# Side-chain swaps in a minibinder for a DUF433 protein

The target is a DUF433 domain-containing protein from the Terrabacteria group.

Target sequence: MPRSVPVSVRLKAETYRLARELARRTSRPLSAIVSELAEEAFRMRRHPGIAFAGPPGDRRARVEGTGLDVWEVIAVYRACREDIDRTRRVLEHVTPRQIEAALRYCRAYPEEIDALVAENERSREEWERLYPHLAPLSG

Starting binder: MSLLERFARAVLAKARELIRKELIEKLERYVASGGGVSDEERREIEEELRVYLRFLPRFRRLYERAAR

Here is the predicted structure of the unmutated complex.
């Protein structure tokens, strides 16, 4: 059962102008921009080491300092038998603490992360049909 | 210029920070030699790059651009 609660807020003039400009550029309602930013801000406060990136309406949780989205780290981690050391052999620049931050975020928002991982699997399968000579070699 | 060489150049230009340091060094030698490495080293580069192609969509996008 989806729920949202309408609220009224007073924005400083510059904050309003920035939100309005972003809403205009992306053809999204001002309220959607503000709602999205507020949710991200509370998630960042609760999840140190996690930030958000991407255009409005398509924001992705990112592991700060790694250049990677949380779901990307999780996908590699799962493929590495949920072993941090194995994961770091693929993602050498990512620290154990950064992997742990991604894992904590995933536990809090499993449906979000699982959906992104699943979408990537479908996208990868389609891509491999287009480029079959780069699919994993047997052996 | 081979597709692998074009892709390696794209990875070094746009995704260097995402790959392990030893692979960076291999790609740099590969590009500097114009692809003039042994078949064994070329195969190693392909295998290592395939890992990133499997997991990270941005590598697939870079490959698509190099292939066009």
């Amino acid at each position: 059962m989806p729920r949202s609660v309408p609220v009224s807020v007073r924005l400083k003039a510059e904050t309003y102008r920035l939100a309005r400009e972003l809403a205009r550029r992306t053809s999204r309602p001002l309220s959607a921009i503000v709602s999205e930013l507020a949710e991200e801000a509370f998630r960042m406060r609760r999840h140190p080491g996690i930030a958000f990136a991407g255009p409005p309406g398509d924001r992705r949780a990112r592991v700060e300092g790694t250049g990677l989205d949380v779901w990307e780290v999780i996908a590699v981690y799962r493929a590495c038998r949920e072993d941090i050391d194995r994961t770091r052999r693929v993602l050498e620049h990512v620290t154990p603490r950064q992997i742990e931050a991604a894992l904590r975020y995933c536990r809090a928002y499993p449906e979000e992360i699982d959906a992104l991982v699943a979408e990537n699997e479908r996208s990868r399968e389609e891509w491999e049909r287009l480029y079959p000579h780069l699919a994993p070699l047997s052996g | 210029m081979s597709l692998l060489e074009r892709f390696a150049r794209a990875v070094l230009a746009k995704a260097r920070e995402l790959i392990r340091k030893e692979l960076i060094e291999k790609l740099e030698r590969y590009v500097a030699s114009g692809g003039g490495v042994s078949d064994e080293e070329r195969r190693e580069i392909e295998e290592e790059l395939r890992v990133y192609l499997r997991f990270l969509p941005r590598f697939r996008r870079l490959y698509e651009r190099a292939a066009r």

All structures and outcomes are computational predictions rather than measurements, and real binding may differ.

## 1. Lys21→Ser and Arg58→His

The Lys21→Ser, Arg58→His mutant is predicted to engage the target far less strongly than the starting binder, which remains the reference. In the reference, Lys21 in helix 2 makes a backbone hydrogen bond to target Glu92. Arg58 in helix 4 forms a salt bridge with target Glu72 and hydrogen-bonds to the target's Gly67 backbone, despite the nearby positive charge of target Arg62. The mutant cannot be placed reliably, but histidine, shorter and mostly neutral, probably replaces arginine poorly.

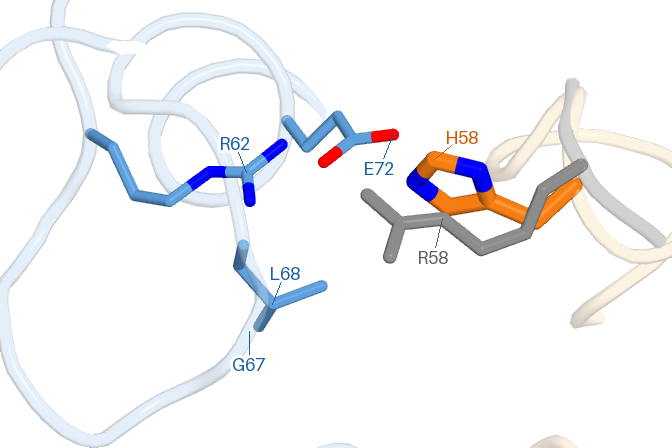
Arg58→His near target Arg62, Gly67 and Glu72, with the old side chain gray, the new one orange and target residues blue. Throughout, dashed lines are the polar contacts of just the one model drawn; the discussion ignores those that don't recur across predictions.

## 2. Pro57→Arg and Arg58→Val

The Pro57→Arg, Arg58→Val mutant shows much poorer predicted binding than the reference. Pro57, at the start of helix 4, normally rests against target Trp71. No dependable binding arrangement emerges, so the cause is uncertain: a flexible, charged chain replaces the rigid ring, and valine cannot form a salt bridge with target Glu72.

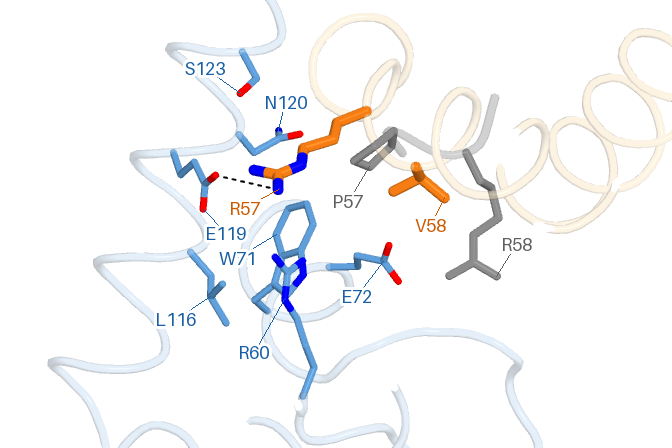
Pro57→Arg and Arg58→Val near target Trp71, Glu72 and Asn120.

## 3. Tyr52→Val and Pro57→Asp

Next to the reference, the Tyr52→Val, Pro57→Asp mutant is expected to bind far worse. Tyr52 in helix 3 lies against target Val90 and hydrogen-bonds to its backbone, a bond that a valine side chain cannot make. Aspartate puts a negative charge where proline meets target Trp71. Either swap could be responsible, and the mutant's position on the target is unresolved.

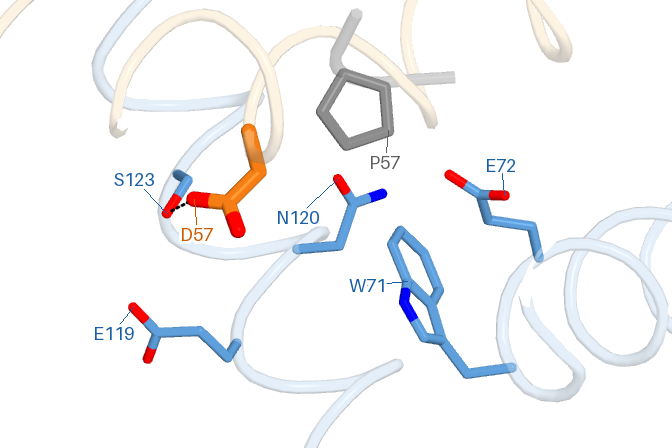
Pro57→Asp near target Trp71, Glu72 and Glu119.

## 4. Glu17→Lys and Arg60→Ile

With Glu17→Lys and Arg60→Ile, the binder is predicted to be a much looser partner than the reference. Glu17 in helix 1 only grazes target His93, whereas Arg60 in helix 4 hydrogen-bonds to target Asn120 and lies along target Arg124 and Trp127. The mutant yields no trustworthy complex. Losing the long, polar arginine seems the likelier cause, although the charge reversal at position 17 may contribute.

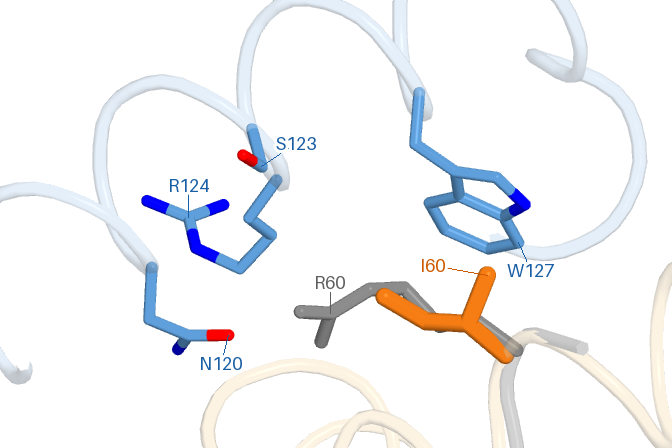
Arg60→Ile near target Asn120, Arg124 and Trp127.

## 5. Lys21→Ser and Arg42→Val

For the Lys21→Ser, Arg42→Val mutant, the prediction is tighter binding than the reference. Ser21 keeps the backbone hydrogen bond to target Glu92 and adds a side-chain bond, plausibly because its short hydroxyl group sits close to that residue. Position 42 in helix 3 has no consistent target contact as either arginine or valine. The new bond may explain the gain, but the swaps are not tested separately. Both carry forward into the new reference.

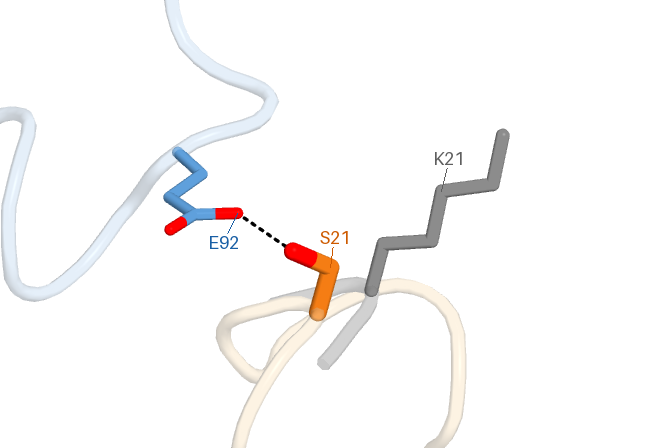
Lys21→Ser beside target Glu92.

## 6. Glu17→Asn and Arg60→Ile

The Glu17→Asn, Arg60→Ile mutant is modelled as engaging the target far less strongly than the reference. Asn17 loses the backbone hydrogen bond that Glu17 now makes to target His93. Ile60 still touches target Trp127 but gives up target Asn120 and Arg124. Binder Arg54 and Pro57 gain contacts, while Tyr52, Phe55 and Glu64 lose some. Both mutants containing Ile60 fare badly, which casts suspicion on that swap.

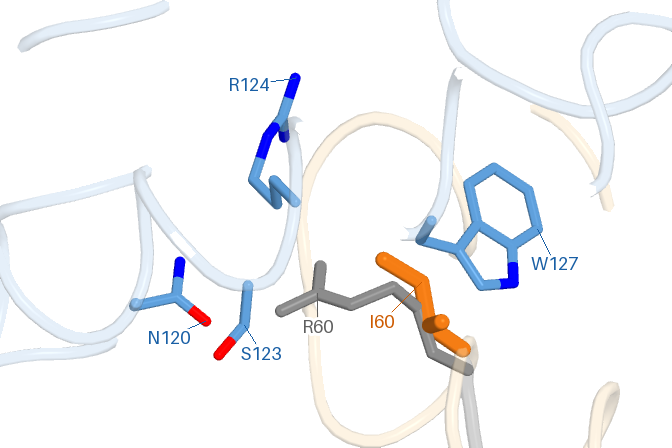
Arg60→Ile with target Asn120, Ser123, Arg124 and Trp127.

## 7. Phe55→Pro and Arg58→Lys

The Phe55→Pro, Arg58→Lys mutant shows essentially unchanged predicted binding, and the reference stays. Lys58 preserves the bonds to target Glu72 and Gly67, suggesting that another long, positive side chain can serve. At the end of helix 3, Pro55 keeps phenylalanine's contacts with target Ala75 and Val76, loses target Ala79 and adds a backbone hydrogen bond to target Asn120. Elsewhere, a new salt bridge from binder Arg54 to target Glu128 may help offset the lost bond from binder Glu64 to target Trp127.

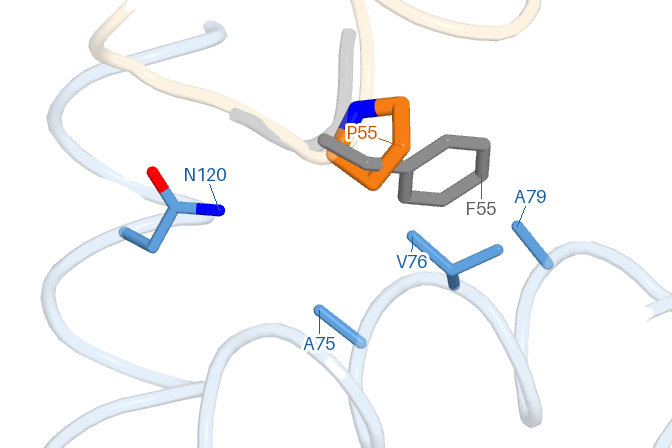
Phe55→Pro near target Ala75, Val76, Ala79 and Asn120.

## 8. Arg54→Lys and Arg58→Glu

Compared with the reference, the Arg54→Lys, Arg58→Glu mutant is predicted to bind worse. Lys54 in helix 3 still lies against target Arg124, and it adds contact with target Pro136 and a backbone hydrogen bond to target Asn120. Glu58 makes no lasting contact. The loss more plausibly arises there, since a negative charge replaces the positive partner of target Glu72.

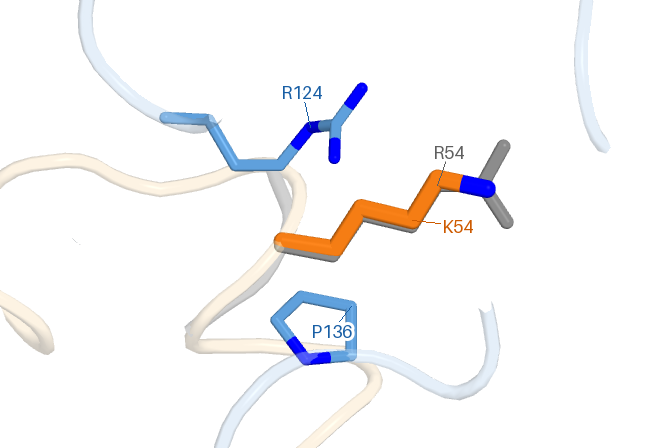
Arg54→Lys near target Arg124 and Pro136.

## 9. Arg50→Met and Arg60→Phe

Introducing Arg50→Met and Arg60→Phe is expected to make the binder a far looser partner than the reference. Arg50 in helix 3 hydrogen-bonds to the backbone of target Leu134 and lies against that residue and target Pro136. Both swaps remove a positive charge and a hydrogen-bond donor from the interface. The mutant has no reliable placement, so their effects cannot be traced.

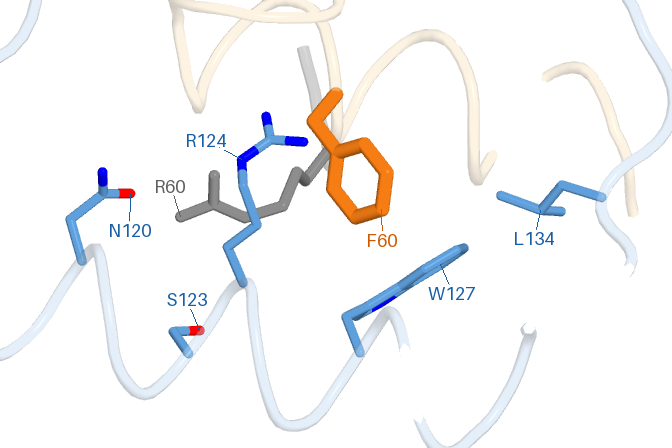
Arg60→Phe near target Asn120, Arg124 and Trp127.

## 10. Leu53→Val and Tyr63→Trp

The computed binding of the Leu53→Val, Tyr63→Trp mutant is on par with the reference, which is retained. Val53 in helix 3 keeps contact with target Trp127, and Trp63 in helix 4 with target Trp127 and Tyr131. Both lose target Leu134. This largely aromatic patch apparently accepts hydrophobic side chains of different sizes.

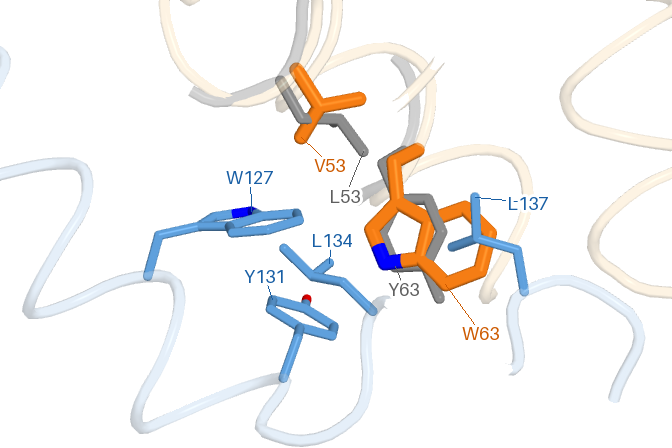
Tyr63→Trp and Leu53→Val near target Trp127, Tyr131 and Leu134.

## 11. Arg20→Met and Glu46→Gln

The Arg20→Met, Glu46→Gln mutant is predicted to engage the target much less strongly than the reference. Arg20, in the loop before helix 2, rests against target Glu92, and Glu46 in helix 3 touches target Leu134. Removing a positive charge beside the target's glutamate may be costly. However, the mutant's placement is uncertain, and these modest contacts do not explain so large a loss.

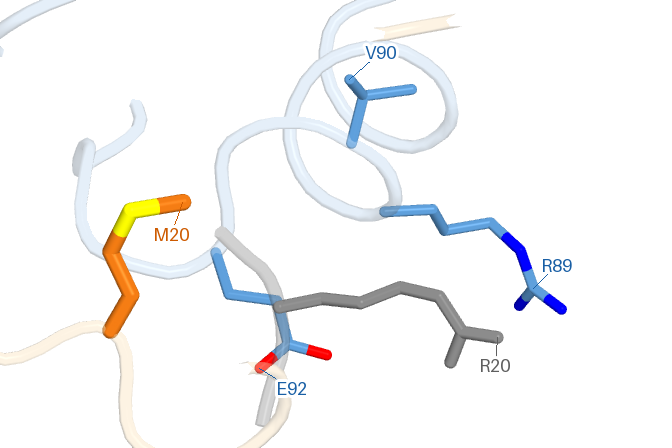
Arg20→Met, laid onto the earlier design's pose, near target Arg89, Val90 and Glu92.

## 12. Glu17→Trp and Val51→Phe

The Glu17→Trp, Val51→Phe mutant shows better predicted binding than the reference. Trp17 keeps the backbone hydrogen bond to target His93 and lays its ring against that residue and target Gly67. In helix 3, Val51 touches only target Val90, whereas Phe51 also reaches target Val76 and Ala79. Binder Arg54 gains a backbone hydrogen bond to target Asn120. The larger rings probably bury more surface, although their separate contributions are unknown. This mutant becomes the reference.

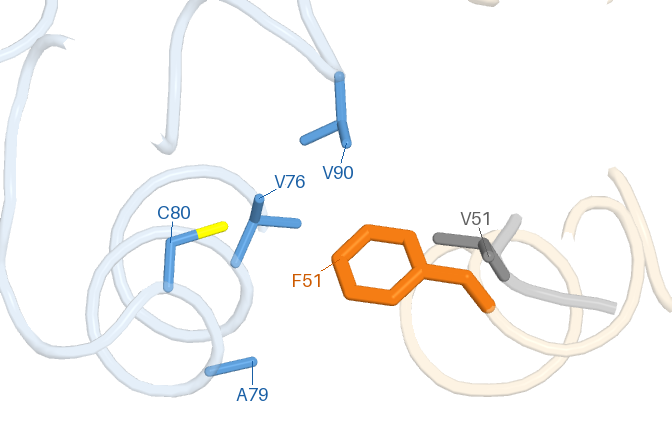
Val51→Phe near target Val76, Ala79, Cys80 and Val90.

## 13. Arg50→Phe and Leu56→Tyr

Next to this reference, the Arg50→Phe, Leu56→Tyr mutant is modelled to bind far worse. Arg50 lies along target Leu134, Ala135 and Pro136, but Phe50 touches only the leucine. Tyr56, in the loop before helix 4, keeps leucine's contacts with target Leu68 and Glu72. Further away, binder Tyr52 loses its hold on target Val90, and binder Trp17 loses its bond to target His93. One or both new rings may shift the binder out of position.

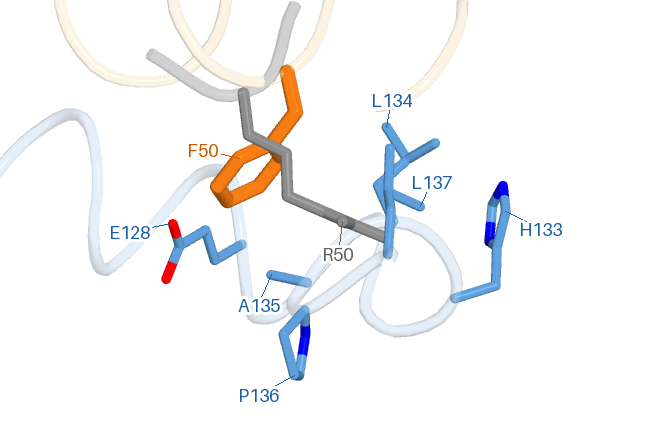
Arg50→Phe near target Leu134, Ala135 and Pro136.

## 14. Arg50→Lys and Tyr63→Met

With Arg50→Lys and Tyr63→Met, the binder is expected to hold the target about as tightly as the reference, and neither swap is kept. Lys50 trades arginine's contacts for target Leu137. Met63 retains target Trp127 and Leu134 but loses target Tyr131, so a ring seems dispensable here. Lysine's tolerance, against the losses in mutants with methionine or phenylalanine, suggests that position 50 prefers a positive charge, although no salt bridge accounts for this.

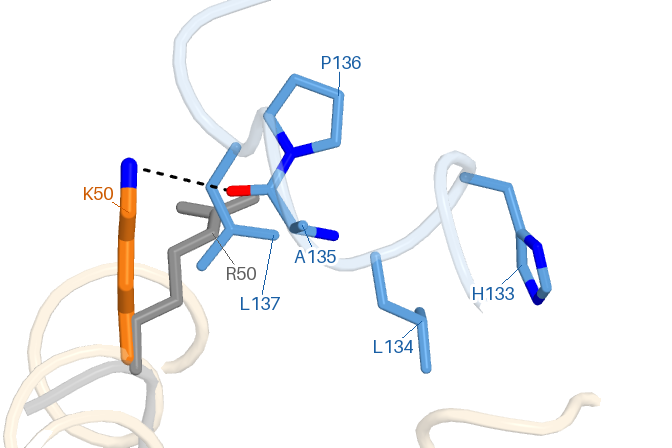
Arg50→Lys near target Leu134, Pro136 and Leu137.

## 15. Arg60→Gln and Glu64→Asp

The Arg60→Gln, Glu64→Asp mutant is likely looser than the reference, according to the prediction. Gln60 touches target Trp127 but no longer reaches target Asn120 or Arg124. In helix 4, Glu64 lies against target Trp127 and Tyr131 and hydrogen-bonds to the former; the shorter Asp64 bonds to both but loses the packing. The salt bridge from binder Arg58 to target Glu72 also disappears. Polarity alone may not be enough at position 60.

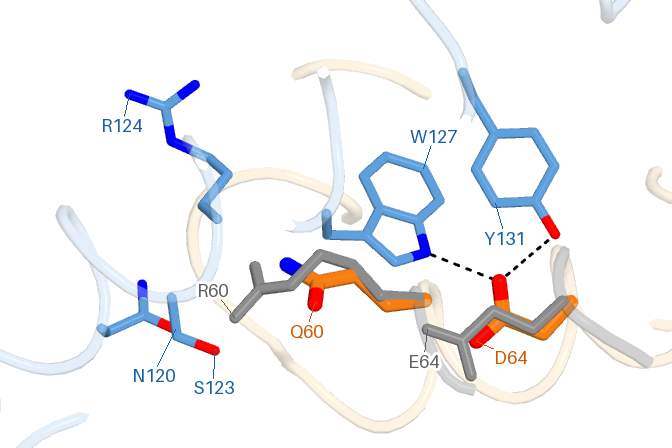
Arg60→Gln and Glu64→Asp near target Asn120, Trp127 and Tyr131.

## 16. Leu4→Ile and Arg58→Ser

The Leu4→Ile, Arg58→Ser mutant is computed to engage the target less strongly than the reference. Leu4 in helix 1 merely brushes target Leu134, and Ile4 makes no persistent contact. Ser58, short and uncharged, loses the bonds to target Glu72 and Gly67. This is the probable cause, since lysine is the only replacement at position 58 whose mutant keeps pace with the reference.

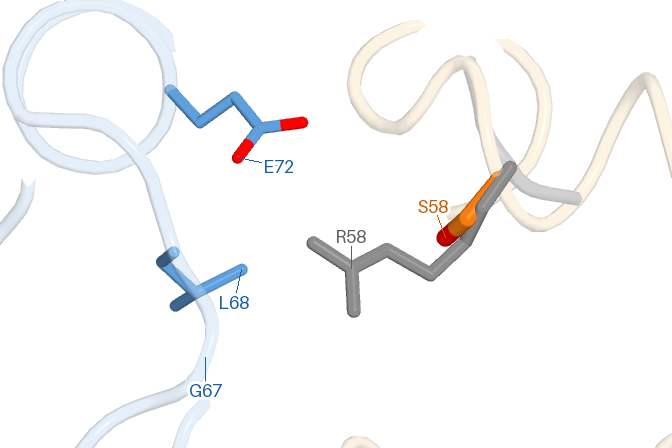
Arg58→Ser near target Gly67, Leu68 and Glu72.

## 17. Leu4→Ala and Arg60→Tyr

The Leu4→Ala, Arg60→Tyr mutant shows much poorer predicted binding than the reference. Ala4 gives up a marginal contact with target Leu134, which binder Arg50 also stops touching. Tyr60 keeps arginine's contacts with target Asn120, Arg124 and Trp127 and adds a backbone hydrogen bond to the tryptophan. The contacts therefore do not explain the size of the loss. Every replacement at position 60 removes a positive charge, which may matter beside the target's tryptophan ring, but Ala4 could also disturb the binder's fold.

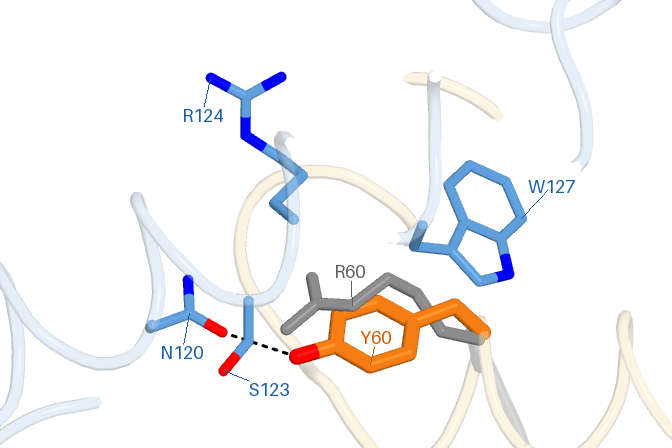
Arg60→Tyr near target Asn120, Arg124 and Trp127.

## The resulting binder and the target's preferences

The best design overall is mutant 12, which carries Glu17→Trp, Lys21→Ser, Arg42→Val and Val51→Phe. Its interface is modelled with confidence, and its predicted binding is far better than that of the starting binder.

Final binder: MSLLERFARAVLAKARWLIRSELIEKLERYVASGGGVSDEEVREIEEELRFYLRFLPRFRRLYERAAR

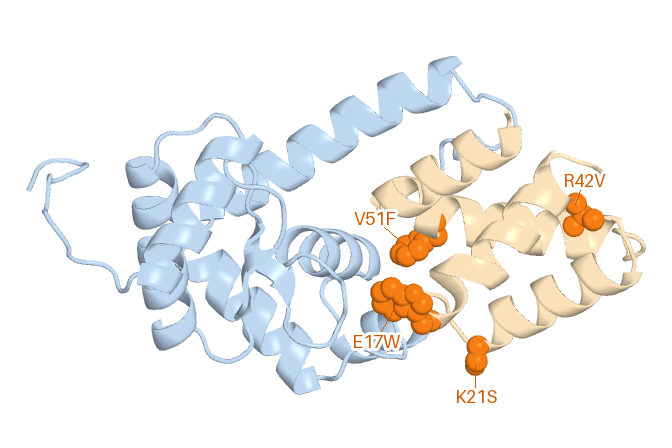
The final complex, with the target pale blue, the binder pale orange and side chains that differ from the start as orange spheres.

Because all swaps come in pairs, preferences at single positions are inferences. The predictions favor a long, positive side chain at binder position 58, bridging target Glu72 and the Gly67 backbone, and arginine at binder position 60, along target Asn120, Arg124 and Trp127. Binder position 50 suits arginine or lysine beside the target's Leu134–Leu137 loop.

They also favor aromatic bulk at binder position 51, against target Val76, Ala79 and Val90, and at position 17, against target Gly67 and His93. A small hydrogen-bonding serine at binder position 21 suits target Glu92. Binder positions 53, 55 and 63 tolerate the other hydrophobic residues tried, without gain.

The swaps to avoid are those that remove the positive charge at binder positions 50, 58 or 60. On thinner evidence, the predictions also favor keeping binder Arg20, Glu46, Tyr52, Leu56, Pro57 and Glu64.